Mutating an antibody Fv against a Parcubacteria DUF3052 domain-containing protein

Target, the DUF3052 protein (possibly one domain of it): MNKSNLNNLLKKLYCKNQKEIFVFNAPREFLSVLWDIGKIVKVKRTVQGDERINFALVFVRTSKEVEKHAVILEKNSEKGAIVWFAYPKKSSKTYTSELSQEKGWESLNSIGYQIVSLISIDNDWTAMRFKKEQERQ

Starting Fv: VH: EVQLVESGGGLVQPGGSLRLSCATSGFTIGNYEMSWVRQAPGKGLVWIGEVKAGTDTVNYTPSLKDQFTISRDNAKNTLYLQMNSLRAEDTAVYYCTREKDYFSDDKEESMEYWGQGTLVTVSS VL: DIQMTQSPSSLSASVGDRVTITCRASQDIKEALNWYQQKPGKAPKLLIYYADNLESGVPSRFSGSGSGTDFTFTISSLQPEDIATYYCQQFHSYPLTFGQGTKLEIK

This is the structural model for those sequences.
Amino acid sequence: MNKSNLNNLLKKLYCKNQKEIFVFNAPREFLSVLWDIGKIVKVKRTVQGDERINFALVFVRTSKEVEKHAVILEKNSEKGAIVWFAYPKKSSKTYTSELSQEKGWESLNSIGYQIVSLISIDNDWTAMRFKKEQERQ
Amino acid sequence: EVQLVESGGGLVQPGGSLRLSCATSGFTIGNYEMSWVRQAPGKGLVWIGEVKAGTDTVNYTPSLKDQFTISRDNAKNTLYLQMNSLRAEDTAVYYCTREKDYFSDDKEESMEYWGQGTLVTVSS
Amino acid sequence: DIQMTQSPSSLSASVGDRVTITCRASQDIKEALNWYQQKPGKAPKLLIYYADNLESGVPSRFSGSGSGTDFTFTISSLQPEDIATYYCQQFHSYPLTFGQGTKLEIK
Repeated sequence: MNKSNLNNLLKKLYCKNQKEIFVFNAPREFLSVLWDIGKIVKVKRTVQGDERINFALVFVRTSKEVEKHAVILEKNSEKGAIVWFAYPKKSSKTYTSELSQEKGWESLNSIGYQIVSLISIDNDWTAMRFKKEQERQ
Repeated sequence: EVQLVESGGGLVQPGGSLRLSCATSGFTIGNYEMSWVRQAPGKGLVWIGEVKAGTDTVNYTPSLKDQFTISRDNAKNTLYLQMNSLRAEDTAVYYCTREKDYFSDDKEESMEYWGQGTLVTVSS
Repeated sequence: DIQMTQSPSSLSASVGDRVTITCRASQDIKEALNWYQQKPGKAPKLLIYYADNLESGVPSRFSGSGSGTDFTFTISSLQPEDIATYYCQQFHSYPLTFGQGTKLEIK
């Protein structure tokens, strides 16, 4: 990814001055982008113990995967953390998904997360930003 | 110390089934992409598939997807390969791997590890 | 699937020679390419990751370069223990695929 396109993506994700970011379950095709991001900010792909999450980008295709990461966010997410869940676009030729803008997010909703915006990451992935209800003021 | 040890290989007849195990120690298996790779005698390497770190998502080489199932048991630190409807061309050494973590600063956590392999022979 | 074509399929060189192996991808894989060494009877060993990064514990005589579709693996001064088959592997997209291998022999 050229530098201009990378900077635009980081702006859309609100990835600015974090010391580190967490990116879970990234597809292979995103690894080259993630490698370039890693030259700018520390990237972690798993959370250990009591580590705190200030920024999460979670790639998901099923509601089960959403549920698994909702558990992680409830345990490890800091107040005010930037939270993105990326799911395959309907137009994706590479990936299929149980998820849509309206469907598959119940486990996040049940712990107080609600959608506040969405962006396009690339031709295959849409990312939705989630905030906890008490943080939406 | 990180170790990966494959087992369960052996002689099986065409059409048969076999389950391979990869016993691991020295790391938390659920934190890594874990994969299976095979190599037929005198031939090159063929990636079979992987289970992704932190999830149950599995990705396969498409031509092998209907025959093979990859799973893991985090409590037992063990990766599995279920092989069905075996044919002579499935004769190979089967390796399990802990794929490299390209983003870890820790030398040991970053490294890729391979087991010694287990031989599967499909012959009448 | 992304096909990886190695050249040459085999080569023979003397101790101290500079050895070069190439790998060509059927489509753009950025820098998502690894190089492996496999000695007879052993599992493959990762030497170079992400085109040009040396894995921990690997001697500095090994190096890699390239991006996009054309990649090069170099041994700057061949040693007797470098007898092996060398493989490239792309990890840009599923399925991960290896080159056919290059068998390296010492004259």

Numbering is sequential along each chain, with no antibody scheme. Binder residues are marked VH or VL, and unmarked residues are the target's.

The site combines positive charges with a hydrophobic patch. Initially, VH E50 and VH E99 pair with R28, VH E33 and VH D101 with R45, and VH D105 with K42, while binder aromatics gather around W35 on a helix. All structures here, and all calls on whether binding rises, falls or holds, are computed rather than measured.

1. VH F103Y comes with VL Y49I. The CDR-H3 phenylalanine rests against L34, W35, V43 and R45, while the framework tyrosine grazes W35. In predicted binding, this variant falls far short of the starting design, which remains the running best. No reliable pose emerges. An added hydroxyl may suit the greasy patch poorly, but either mutation could be responsible.

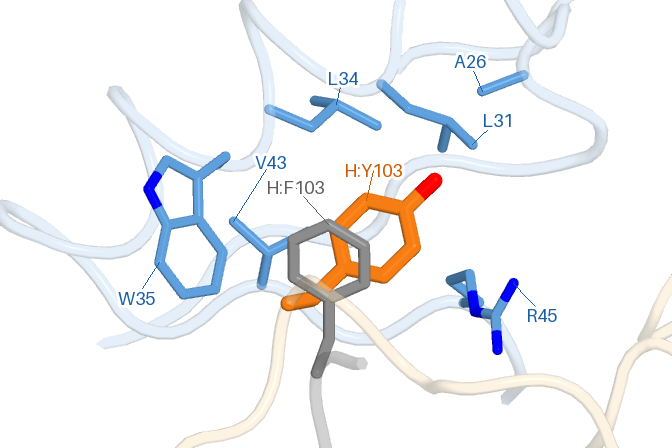
VH F103Y beside L34, W35, V43 and R45, with the old side chain gray, the new one orange and target residues blue. Each close-up shows one of several predicted models, with close polar atoms joined by dashes; the text counts only contacts that most of the models share.

2. VH E99K reverses a CDR-H3 charge that pairs with R28. Modelled affinity is lower than the running best's. The lysine finds no lasting partner, although VH E33 picks up a salt bridge to R28. The likely cost is trading attraction to that arginine for repulsion.

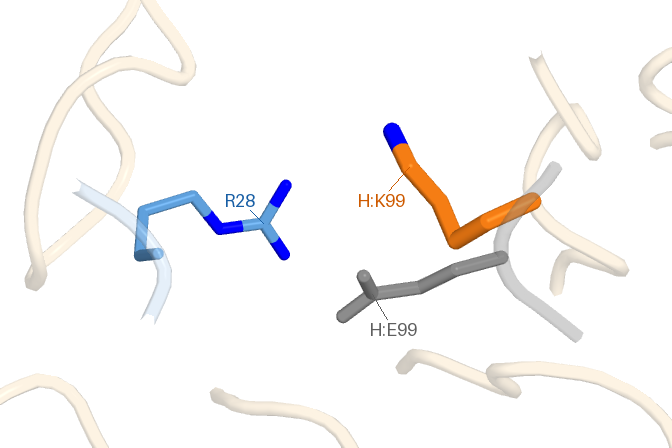
VH E99K with R28.

3. VH T55H, VH Y102F, VL A32P and VL Y50K come together. VH T55 touches N25, both tyrosines lie against W35, and VL Y50 also hydrogen-bonds to the L31 backbone; VL A32 has no stable contact. The computed verdict is a severely impaired binder. It cannot be placed with confidence, so a lost aromatic contact or a proline-distorted CDR-L1 are only guesses.

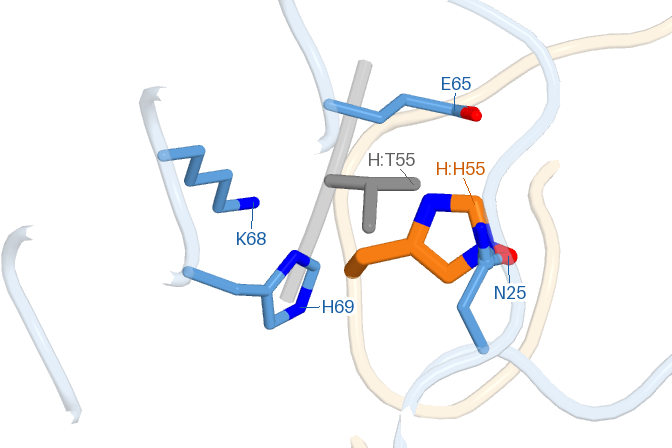
VH T55H with N25, E65, K68 and H69.

4. VH G54M adds a side chain in CDR-H2, where the glycine backbone hydrogen-bonds to K68. The mutation is predicted to favor binding and is carried forward. Methionine reaches F24, T46 and I72, and covering this largely nonpolar surface probably outweighs the loss of VH T55's packing against N25.

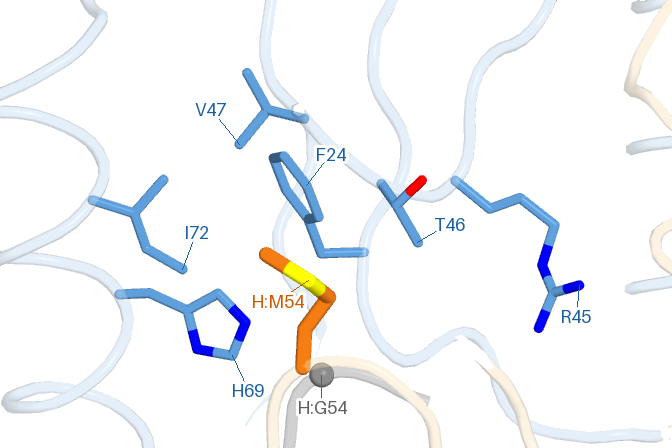
VH G54M with F24, T46, V47 and I72.

5. VH D56N neutralizes a CDR-H2 aspartate that now forms a salt bridge with K68. In the model, it appears to impair binding greatly and is dropped. Asparagine holds no steady contact, the pose shifts, and VH N31 leaves T46. Since the two side chains are similar in size, the missing charge is the likely cause.

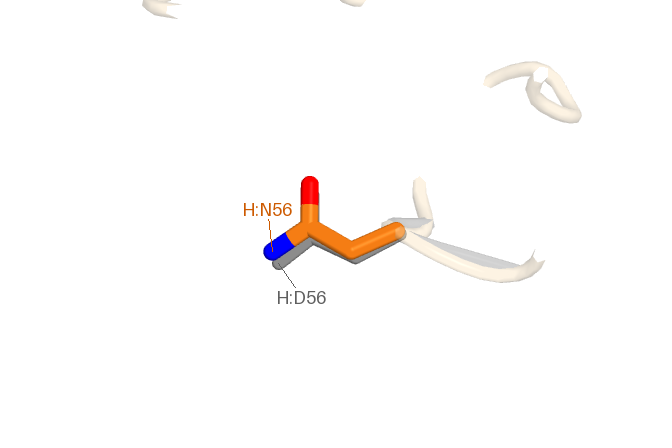
VH D56N, with the old binder laid onto the new pose and no target residue near enough to draw.

6. This variant combines VH D56E, VH D101Y, VL Y49F and VL S93G. The aspartates pair with K68 and R45 respectively; VL Y49 skims W35, and VL S93 skims R28 and E29. The computed call is strongly unfavorable. VH E56 bridges both K64 and K68, while VH Y101 lies along R45 and hydrogen-bonds to its backbone. Both mutated VL positions stay marginal. Losing a charge pair with R45 is a plausible cause, though it is not isolated.

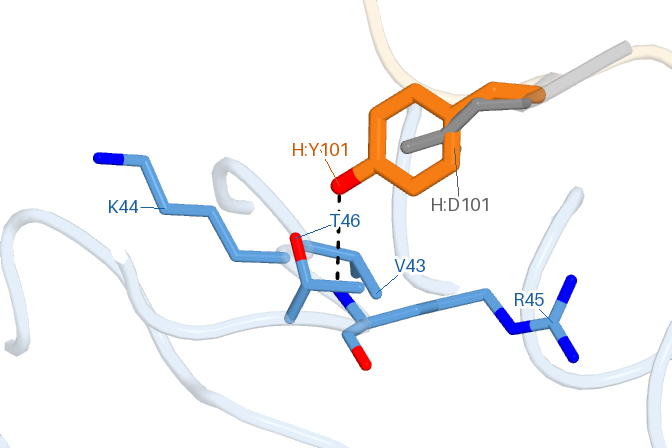
VH D101Y with V43, K44, R45 and T46.

7. VH T55S and VL F91L alter two glancing contacts: the threonine's with N25, E65, K68 and H69, and the CDR-L3 phenylalanine's with R28 and L31. The variant is predicted to outperform the running best, and both mutations are kept. VH S55 and VH T57 now hydrogen-bond to N25, while VL L91 remains peripheral and VL Y50 loses its bond to L31. The bonds to N25 may explain the gain, but neither mutation can claim it alone.

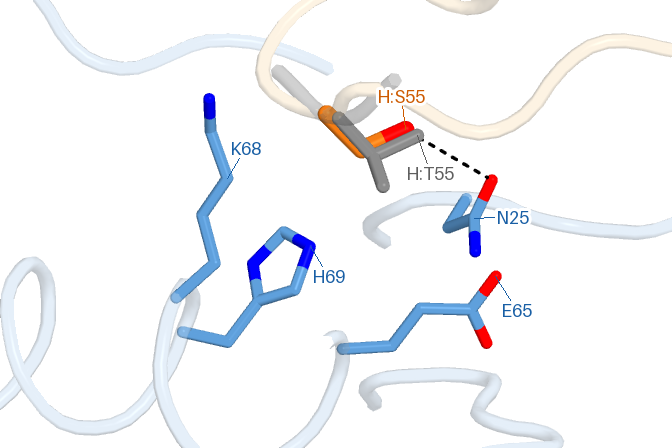
VH T55S with N25, E65, K68 and H69.

8. VH E50K, VH E99Q and VH D105E accompany VL N53F. Both glutamates pair with R28, VH D105 pairs with K42, and VL N53 brushes W35. Expected affinity is far below the running best's, and there is no dependable pose to inspect. Removing two acids beside R28 while adding a positive charge is the natural suspect.

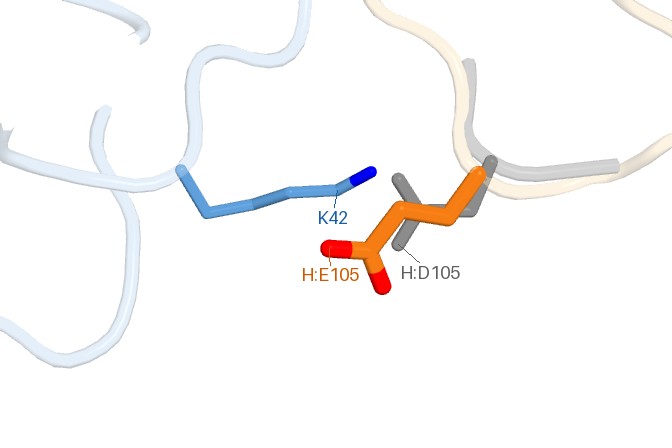
VH D105E with K42, the variant laid onto the earlier design's pose.

9. VH D56A cuts K68's salt-bridge partner down to a methyl group. The predicted verdict is an impaired binder. Alanine only just reaches K68, and VH N31 loses its contact with Q48. Like the asparagine variant, this suggests that the negative charge matters.

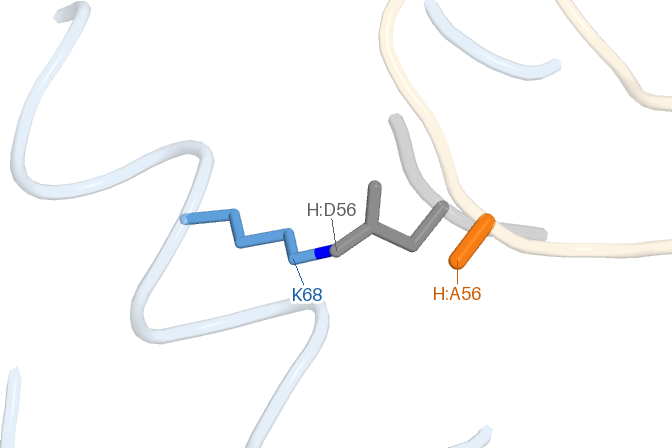
VH D56A with K68.

10. Here the mutations are VH D56E, VH T57I, VH F103W and VL N53G. Beforehand, VH D56 pairs with K68, VH T57 hydrogen-bonds to N25 and E65, VH F103 occupies the hydrophobic patch, and VL N53 grazes W35. The set is predicted to disfavor binding heavily. Glutamate misses K68 this time, isoleucine touches E65 without either hydrogen bond, and glycine makes no stable contact. Tryptophan keeps the patch, so the lost polar contacts may matter more, though its bulk could also contribute.

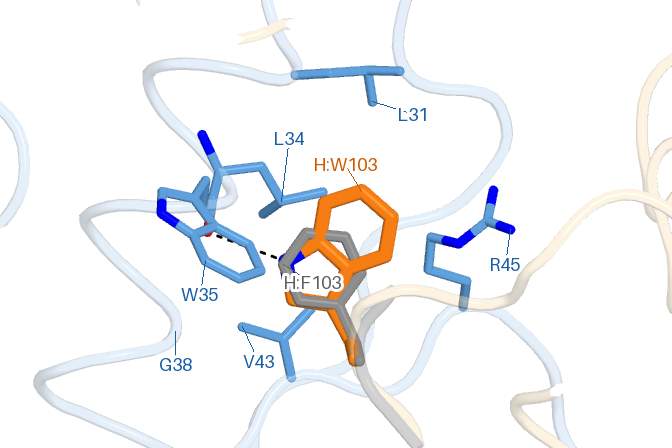
VH F103W with L31, L34, W35, V43 and R45.

11. VH D101N, VH F103Y and VH D105S rework CDR-H3, alongside VL E31D. The aspartates pair with R45 and K42 on either side of the patch-filling phenylalanine, and VL E31 lightly touches W35. Modelled binding appears sharply impaired. The Fv adopts a different pose, with VH N101 and VH Y103 bonding to N25, VH S105 near T46, and VL D31 against W35. The two acids may help hold the loop in register, although the other mutations confound this reading.

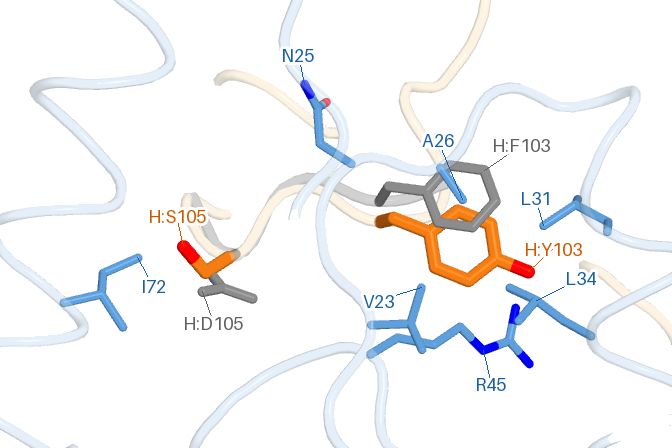
VH F103Y and VH D105S with N25, L31, L34, R45 and I72, the old binder laid onto the new pose.

12. VH M54Q joins VL E31K, VL H92Y and VL L96D. VH M54 currently contacts F24, T46 and V47. VL E31 skims W35, VL H92 shares a backbone hydrogen bond with E29, and VL L96 rests against R28. The computed call is favorable, and all four are carried forward. VL D96 adds a salt bridge to R28, while VH Q54 keeps T46 and V47 and bonds to the V47 backbone. VL Y92 preserves the E29 bond, VL K31 has no steady partner, and VH N59 gains a hydrogen bond to R61. The new polar pairings plausibly drive the gain, but their shares are unknown.

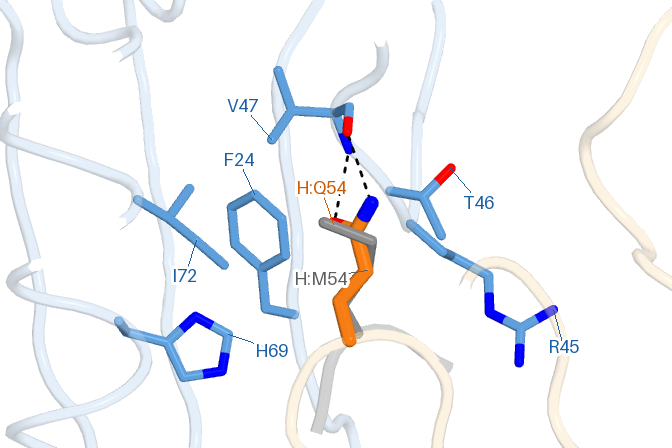
VH M54Q with F24, T46, V47 and I72.

13. VL Y49R and VL Y50R replace two tyrosines lying against W35, the second also touching L31. Predicted binding roughly parallels that of the running best, which stays in place. VL R49 loses contact, but VL R50 still meets W35 and VL A32 joins it. This may offset the packing lost here and elsewhere, though the contacts don't fully explain the tie.

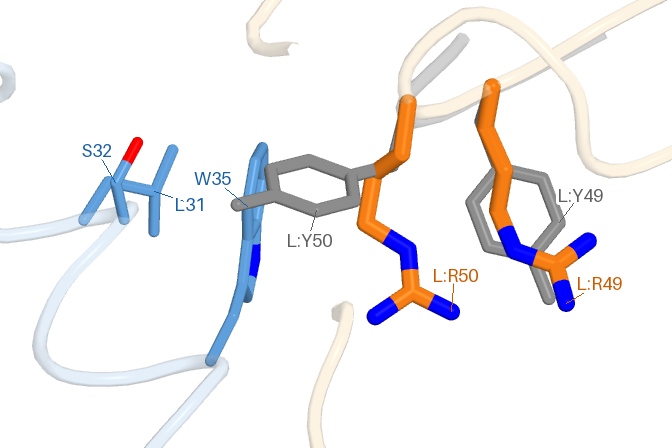
VL Y49R and VL Y50R with L31, S32 and W35.

14. VH S55T restores threonine where serine now touches N25 and hydrogen-bonds to H69. Modelled affinity seems about the same as the running best's, so serine stays. Threonine keeps those contacts and adds E65 packing and a backbone bond to K68. Either small hydroxyl residue apparently serves in this background.

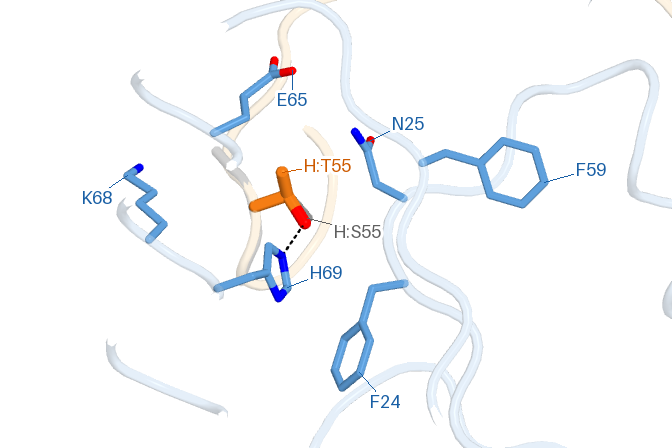
VH S55T with N25, E65, K68 and H69.

The overall best is variant 12, predicted to bind far better than the start. It carries VH G54Q, VH T55S, VL E31K, VL F91L, VL H92Y and VL L96D.

Final Fv: VH: EVQLVESGGGLVQPGGSLRLSCATSGFTIGNYEMSWVRQAPGKGLVWIGEVKAQSDTVNYTPSLKDQFTISRDNAKNTLYLQMNSLRAEDTAVYYCTREKDYFSDDKEESMEYWGQGTLVTVSS VL: DIQMTQSPSSLSASVGDRVTITCRASQDIKKALNWYQQKPGKAPKLLIYYADNLESGVPSRFSGSGSGTDFTFTISSLQPEDIATYYCQQLYSYPDTFGQGTKLEIK

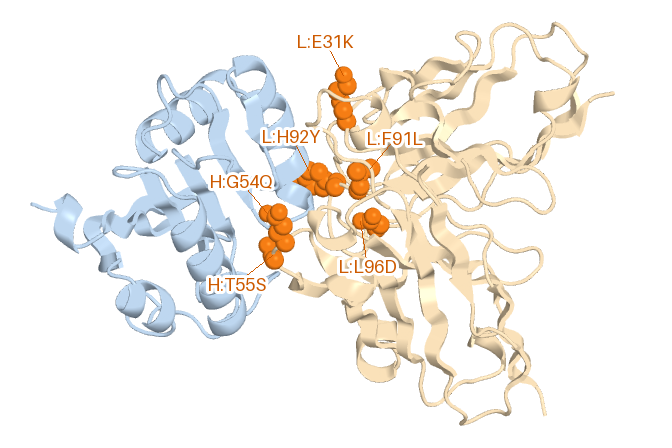
The whole final complex, with the target pale blue, the binder pale orange and side chains that differ from the start as orange spheres.

For this target, the predictions favor acids facing its basic residues: VH E50, VH E99 and VL D96 around R28, VH E33 and VH D101 at R45, VH D105 at K42, and VH D56 at K68. Single mutations support VH E99 and VH D56 most directly. They also favor keeping VH F103 on the L31, L34, W35 and V43 patch, with VH Y102 alongside, though these are only ever changed together with other positions.

In CDR-H2, the models prefer a side chain long enough to reach T46 at VH 54, such as methionine or glutamine, and small hydrogen-bonding residues at VH 55 and VH 57. VL 49 and VL 50 tolerate a pair of arginines in place of the tyrosines. The main thing to avoid is neutralizing or reversing the salt-bridging acids, since every variant that does so is predicted to bind less well.